# Binder variants against an HTH merR-type domain-containing protein

The target was an HTH merR-type domain-containing protein.

Target sequence: MTVTETAADRLIRIGEVARAAGVSTRAVRYYEQQGLLISERSPSGQRLYRQDAVTLVRFFQQMYAAGLTSRRIAELLPCWDSGHTDAEQRAMLRAERDRIQAKVDDLQAALDRLDEVIAITDSHP

Starting binder: MKELREIVEEMKKAAKKATEDIKGDLEELLEALDSFLELGGKATYEEAQDIYDEVEVVFVKAMNVENEPDEEVYDAMDEALDYLKELVKEKKNQ

The two are predicted to dock like this:
């Protein structure tokens, strides 16, 4: 007898992944095409995903919003996928987070500078 | 199989109907693609990789804006990504 009926073990379809992550099925297919997301095959050949695919898609969304390409996100996946936190893995994950945070800080600084220009323009109609 | 110039022309037509959320990005991308096309067969590996990345950035942005573009825009960008991926492979092996 199998225990495949628990929610944690249930494989889900692309539409369910997309809806739960708040993205289009096009996005899910693209992430799989890029090797960022792995599907499993049903006996009928349908693509199915583990439920942790939803968390991964949300992670990809954040990284893409930071301006990372699929190639760069793929470099981060070994750290994410391990799920384990020894000192070396923690250092690697922290370094990646800091690198991304630096990009976020740069973008925020650019926005702040633009806001300053806009405020000057508005004060001199 | 379509050539990149033909794909870019299809993208230009589709971009005319794009929503304001992404239209400016598409226009800038199309300018970059036009400049890339002028390189012809002399494009380097890095130049091919760079333009592939530029298409990808816009493609992913389009999927994340509030008012997504029509399927025709996605189709054109998909074709460009496929073409450029093969070109990058070719340049890497040189």
């Amino acid at each position: 007898m199998t225990v495949t009926e628990t929610a944690a073990d249930r494989l889900i379809r692309i539409g369910e992944v997309a809806r739960a992550a708040g993205v289009s099925t096009r996005a899910v297919r693209y992430y799989e095409q890029q090797g960022l997301l792995i599907s499993e095959r049903s006996p009928s050949g349908q693509r199915l995903y583990r439920q942790d695919a939803v968390t991964l898609v949300r992670f990809f969304q954040q990284m893409y919003a930071a301006g990372l390409t699929s190639r760069r996100i793929a470099e981060l996946l070994p750290c994410w996928d391990s799920g384990h936190t020894d000192a070396e893995q923690r250092a690697m994950l922290r370094a990646e987070r800091d690198r991304i945070q630096a990009k976020v800080d740069d973008l925020q600084a650019a926005l702040d500078r633009l806001d300053e220009v806009i405020a000057i323009t508005d004060s001199h109609p | 199989m379509k050539e990149l110039r033909e794909i870019v022309e299809e993208m230009k037509k589709a971009a005319k109907k794009a929503t304001e959320d992404i239209k400016g990005d598409l226009e800038e991308l199309l300018e970059a693609l036009d400049s890339f096309l002028e390189l012809g067969g002399k494009a380097t590996y890095e130049e091919a990789q760079d333009i592939y990345d530029e298409v990808e950035v816009v493609f992913v942005k389009a999927m994340n804006v509030e008012n997504e573009p029509d399927e025709e825009v996605y189709d054109a960008m998909d074709e460009a990504l496929d073409y450029l991926k093969e070109l990058v492979k070719e340049k890497k092996n040189q």

All structures and binding effects described here were predicted by computation, and none was measured.

Step 1. Y74S, in binder helix 4, left the ranking about the same. Serine touched target Arg26 as tyrosine had, suggesting that the ring was dispensable. Binder Tyr52 gained hydrogen bonds to target Tyr30 and Gln34, and binder Asp75 a salt bridge to Arg26, while binder Asn64 lost its hydrogen bond to target Gln61. The starting design remained the baseline.

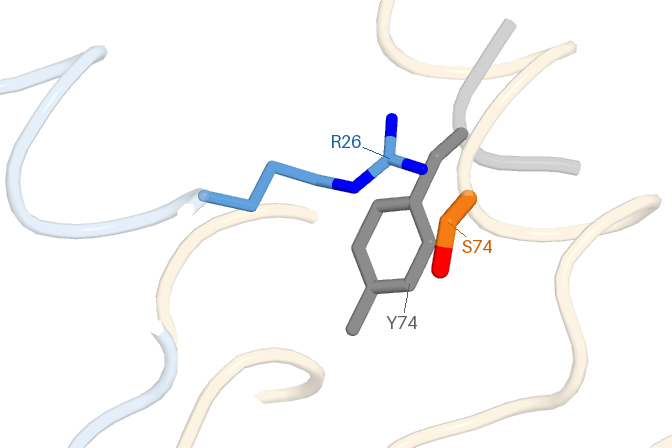
Y74S beside target Arg26, with the old side chain in gray, the new one in orange and the target in blue. Throughout, dashed lines are the polar contacts of just the one model drawn; the description keeps to bonds found in a majority of the models.

Step 2. V60L, in binder helix 3, ranked worse and was not kept. Valine had nestled against target Tyr30 and Tyr64, whereas the leucine variant could not be placed reliably. The space by these rings may be too tight for a longer side chain.

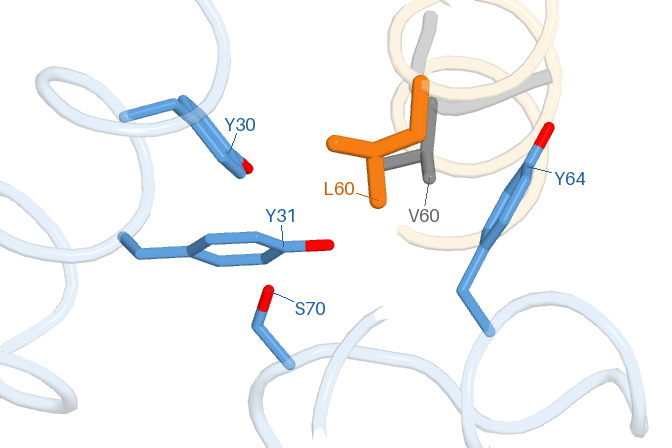
V60L with target Tyr30, Tyr31, Tyr64 and Ser70.

Step 3. With V57L, also in helix 3, the modelled interface improved. Valine had made no consistent contact, but leucine reached Gly67 and Thr69 in a target loop, probably because its extra length let it cover that surface. This variant became the baseline.

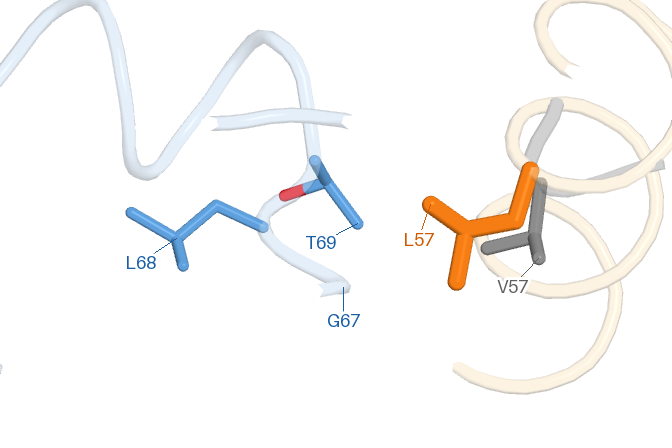
V57L with target Gly67, Leu68 and Thr69.

Step 4. Y52I, L57R and E71M together ranked far worse and were discarded. Binder position 52 had no persistent contact before or after. Arg57 only grazed the target loop that leucine had covered, and Met71, in binder helix 4, replaced a salt bridge to target Arg26 with simple packing. Binder Val60 also lost contact with target Tyr30. Poorer packing and the lost charge pair may both have contributed.

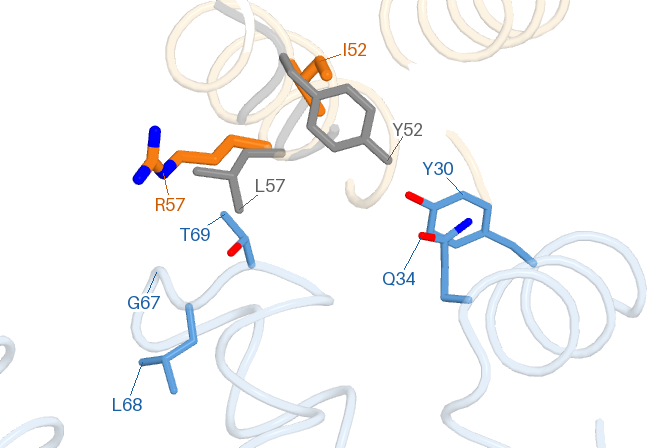
L57R and Y52I with target Tyr30, Gln34, Gly67 and Thr69.

Step 5. Combining F59Y, M63I and Y74I improved the modelled interface. In binder helix 3, Tyr59 kept phenylalanine's contact with target Tyr30 and added Arg26. Binder Ile63 preserved methionine's packing against target Arg26, Ala27 and Tyr30, and its backbone now hydrogen-bonded to target Ser24, as did binder Val65 and Glu68. Binder Ile74 still touched Arg26, though binder Glu71 lost its salt bridge there. Closer pairing with the Ser24 loop may explain the gain, but no single change could be credited. All three entered the baseline.

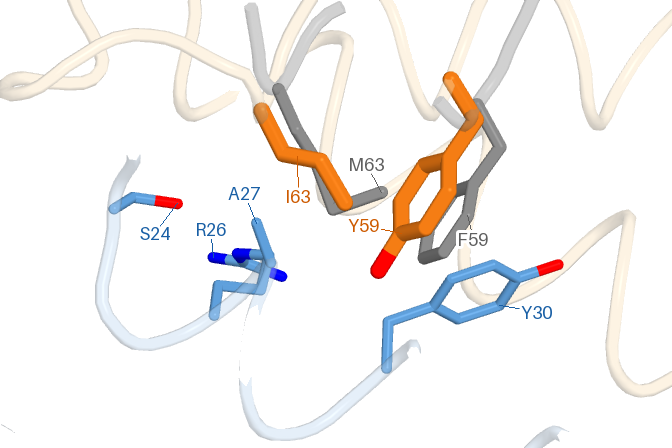
M63I and F59Y with target Ser24, Arg26, Ala27 and Tyr30.

Step 6. After V60E, the modelled interface deteriorated sharply, and valine was retained. Glutamate hydrogen-bonded to target Tyr31 and still touched Tyr64, but lost Tyr30, and hydrogen bonds to target Ser24 disappeared. Together with V60L, this suggested a site suited to a compact nonpolar residue, where burying a charge is especially costly.

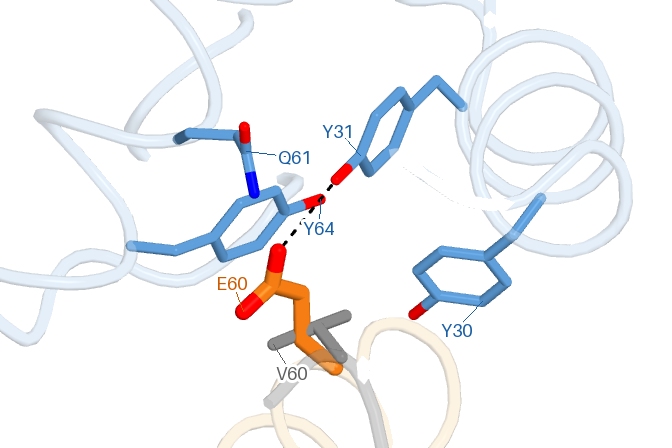
V60E with target Tyr30, Tyr31, Gln61 and Tyr64.

Step 7. Y59A ranked far worse than the baseline and was dropped. Tyrosine had lain against target Arg26 and Tyr30, whereas alanine maintained no contact, and binder Ile63 lost its backbone bonding to target Ser24. A methyl group was probably too small to replace the aromatic ring.

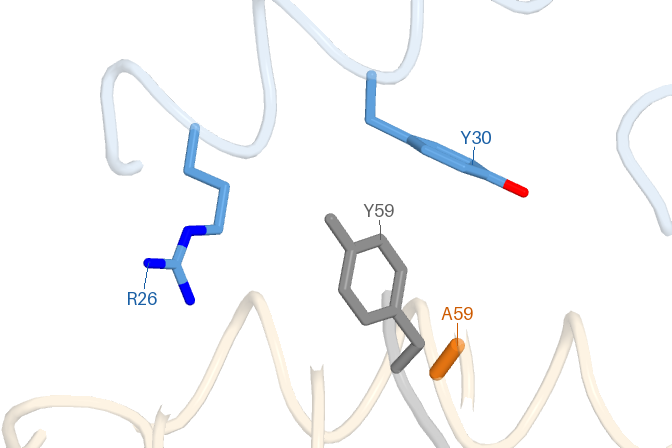
Y59A with target Arg26 and Tyr30.

Step 8. D78E, in binder helix 4, made no appreciable difference to the ranking. Aspartate had only brushed target Arg26, and the longer glutamate formed a salt bridge with it. Binder Glu71 also paired with Arg26 while binder Asp75 let go, so these acids may substitute for one another. The baseline kept Asp78.

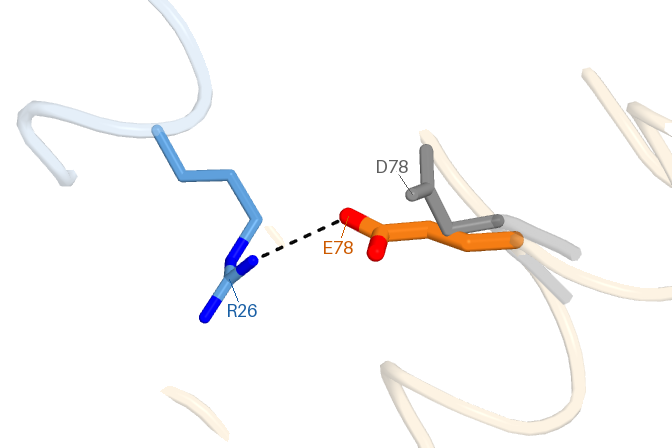
D78E with target Arg26.

Step 9. E56R, in binder helix 3, ranked far worse and was set aside. Glutamate had packed against target Tyr30 and Ser70 and hydrogen-bonded to both, including the Ser70 backbone. The arginine variant had no dependable placement, plausibly because a bulky hydrogen-bond donor cannot replace an accepting carboxylate.

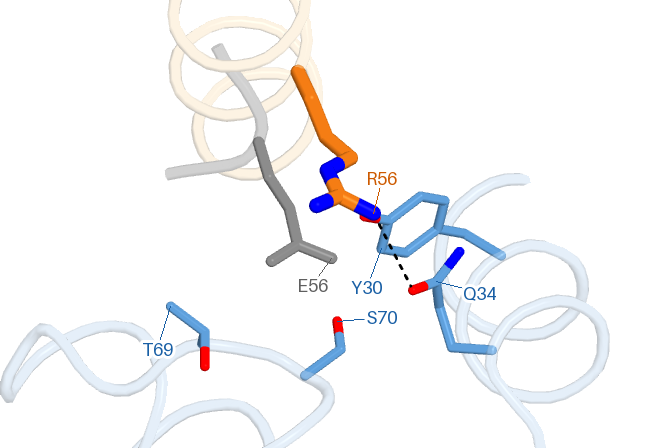
E56R with target Tyr30, Gln34, Thr69 and Ser70.

Step 10. D53L, in the same helix, caused a large deterioration of the modelled interface. Leucine preserved aspartate's contact with target Thr69 but could not form its salt bridge to target Arg71, and binder Gln49 also lost touch with that arginine. The negative charge appeared important, and Asp53 stayed.

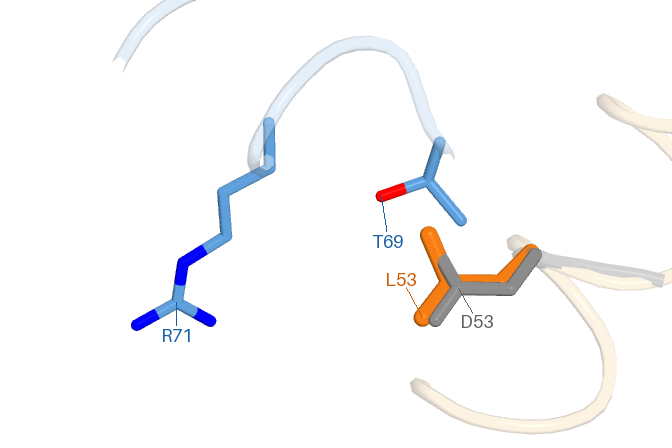
D53L with target Thr69 and Arg71.

Step 11. Y59F, I74Y and D82N jointly ranked worse, leaving the baseline as it was. Binder Phe59 contacted target Tyr30 but no longer Arg26, binder Tyr74 met Arg26 as isoleucine had, and binder Asn82 lost aspartate's marginal contact with target Gln33. Backbone pairing with target Ser24 was lost even though binder Ile63 remained, hinting that it depended on more than that residue. The individual effects were not separated.

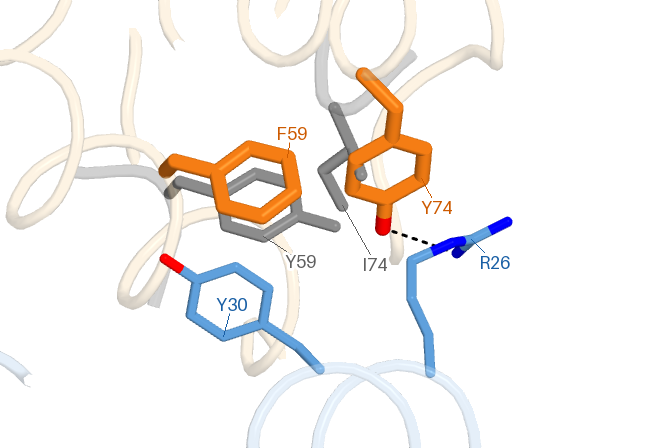
Y59F and I74Y with target Arg26 and Tyr30.

Step 12. With E66F, in a binder loop, the ranking was essentially unchanged. Glutamate had touched target Gly22, and phenylalanine lay against target Ala18 and Arg19 instead. This looked like an even exchange of peripheral contacts, and it was not carried forward.

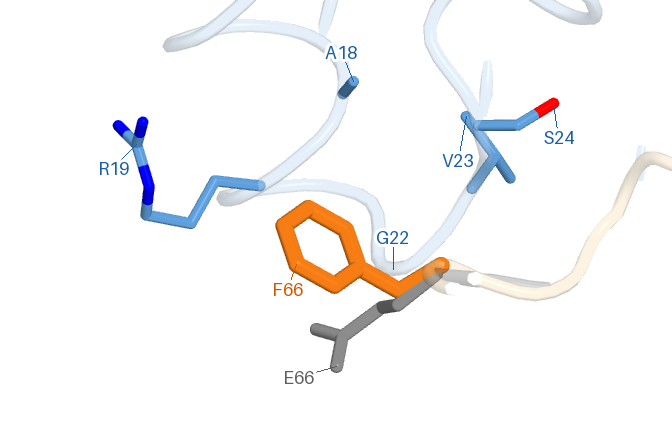
E66F with target Ala18, Arg19 and Gly22.

Step 13. The variant carrying E46A, I63E and E66K ranked far worse and was discarded. Binder position 46 had no regular contact in either form, and binder Lys66 lost the contact with target Gly22. Binder Glu63 formed a salt bridge to target Arg26 and a hydrogen bond to Ser24, but gave up isoleucine's packing against Ala27 and Tyr30. Placing a charge on this largely nonpolar patch was a plausible cause, though it was not tested alone.

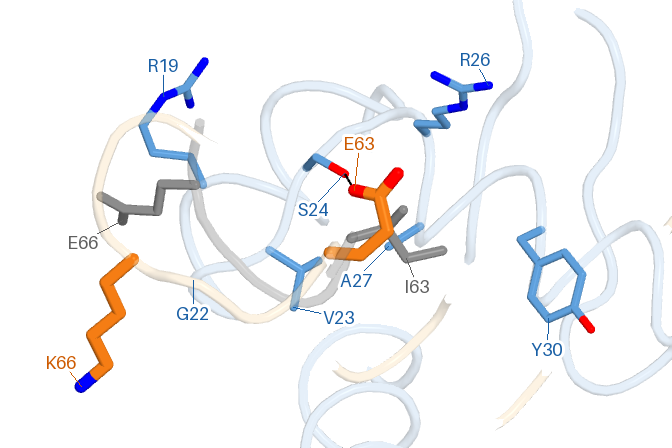
I63E and E66K with target Gly22, Ser24, Arg26, Ala27 and Tyr30.

Step 14. Q49D, in binder helix 3, ranked about level with the baseline and was not adopted. Aspartate turned glutamine's packing against target Arg71 into a salt bridge. Since binder Asp53 already paired with that arginine, another acid may have had little to add.

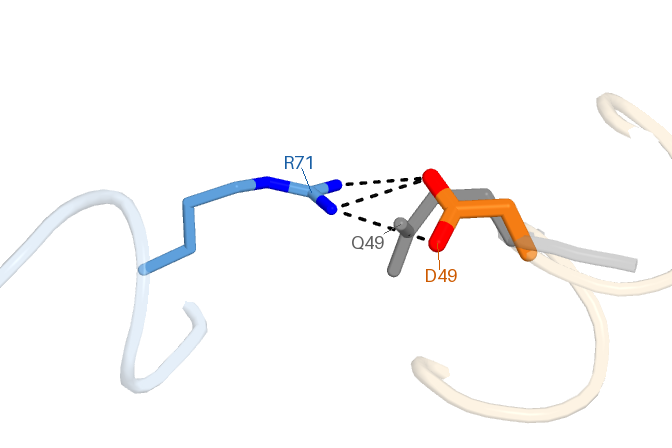
Q49D with target Arg71.

Step 15. E56L ranked far worse, so glutamate stayed. No trustworthy bound arrangement emerged. Leucine offers nonpolar bulk but cannot reproduce the hydrogen bonds to target Tyr30 and Ser70, which suggested that packing alone was insufficient here.

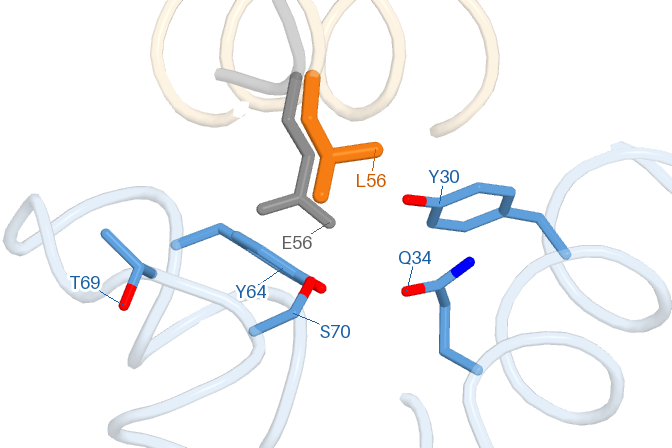
E56L with target Tyr30, Tyr64 and Ser70.

Step 16. With E56K, the design ranked far worse and the baseline was unaltered. The binder's position on the target was again uncertain. Like arginine and leucine, lysine lacks a side-chain acceptor for target Tyr30 and Ser70, a likely common cause of these results.

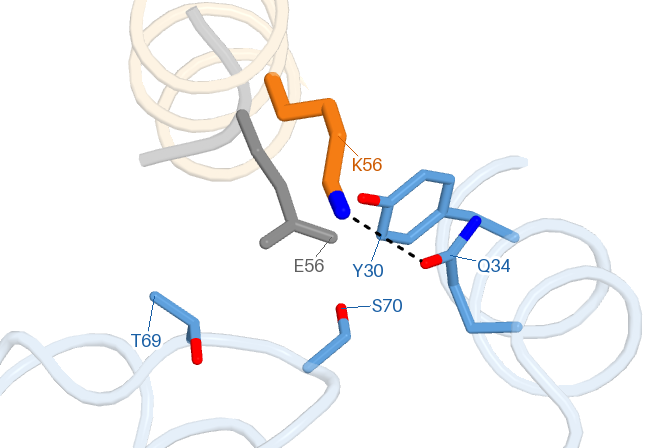
E56K with target Tyr30, Gln34, Thr69 and Ser70.

Step 17. N64R, in binder helix 3, ranked better and joined the baseline. Asparagine had touched target Val23 and hydrogen-bonded to target Tyr31. Arginine instead paired its backbone with that of target Ser24, in place of binder Ile63 and Val65. Binder Leu57 regained contact with target Thr69, and binder Asp78 formed a salt bridge to target Arg26. The binder may have settled differently, but the contacts did not explain the benefit of the arginine side chain itself.

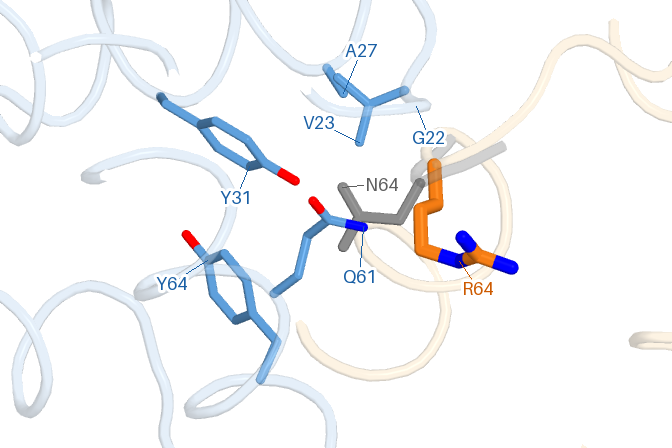
N64R with target Val23, Tyr31 and Gln61.

The best design carried V57L, F59Y, M63I, N64R and Y74I. It ranked far better than the start, and its interface was predicted with confidence.

Final binder: MKELREIVEEMKKAAKKATEDIKGDLEELLEALDSFLELGGKATYEEAQDIYDEVELVYVKAIRVENEPDEEVIDAMDEALDYLKELVKEKKNQ

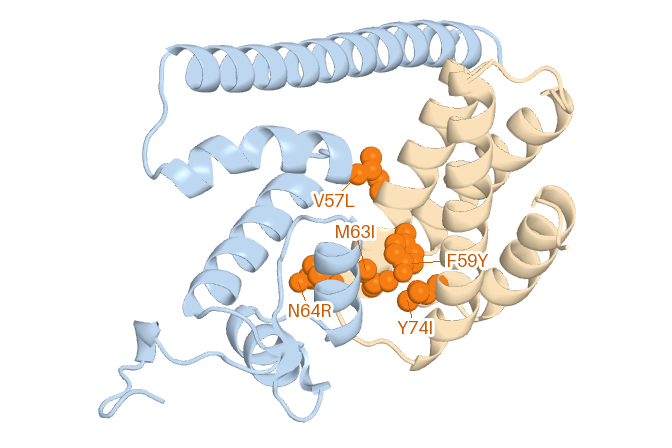
The final complex, with the target in pale blue, the binder in pale orange and side chains that differ from the start as orange spheres.

The predictions favored an interface carried by binder helix 3. Its key polar residues were Glu56, hydrogen-bonded to target Tyr30 and Ser70, and Asp53, paired with target Arg71. For packing, they favored a leucine at binder position 57 to reach target Gly67 and Thr69, an aromatic ring at 59 against target Tyr30, and a compact valine at 60 by target Tyr30 and Tyr64. A nonpolar residue at 63, over target Ala27 and Tyr30, was supported only by combined changes. Arginine ranked above asparagine at 64, where the binder backbone met target Ser24. Binder helix 4 engaged target Arg26 through Ile74, Asp75 and Asp78, and tolerated substitution at 74 and 78.

The predictions disfavored basic or nonpolar replacements for binder Glu56, loss of the acid at 53 or the ring at 59, and longer or charged residues at 60. Charges at 57 and 63 were also suspect, although seen only alongside other changes. Extra salt bridges from binder positions 49 and 78 brought no predicted gain on their own.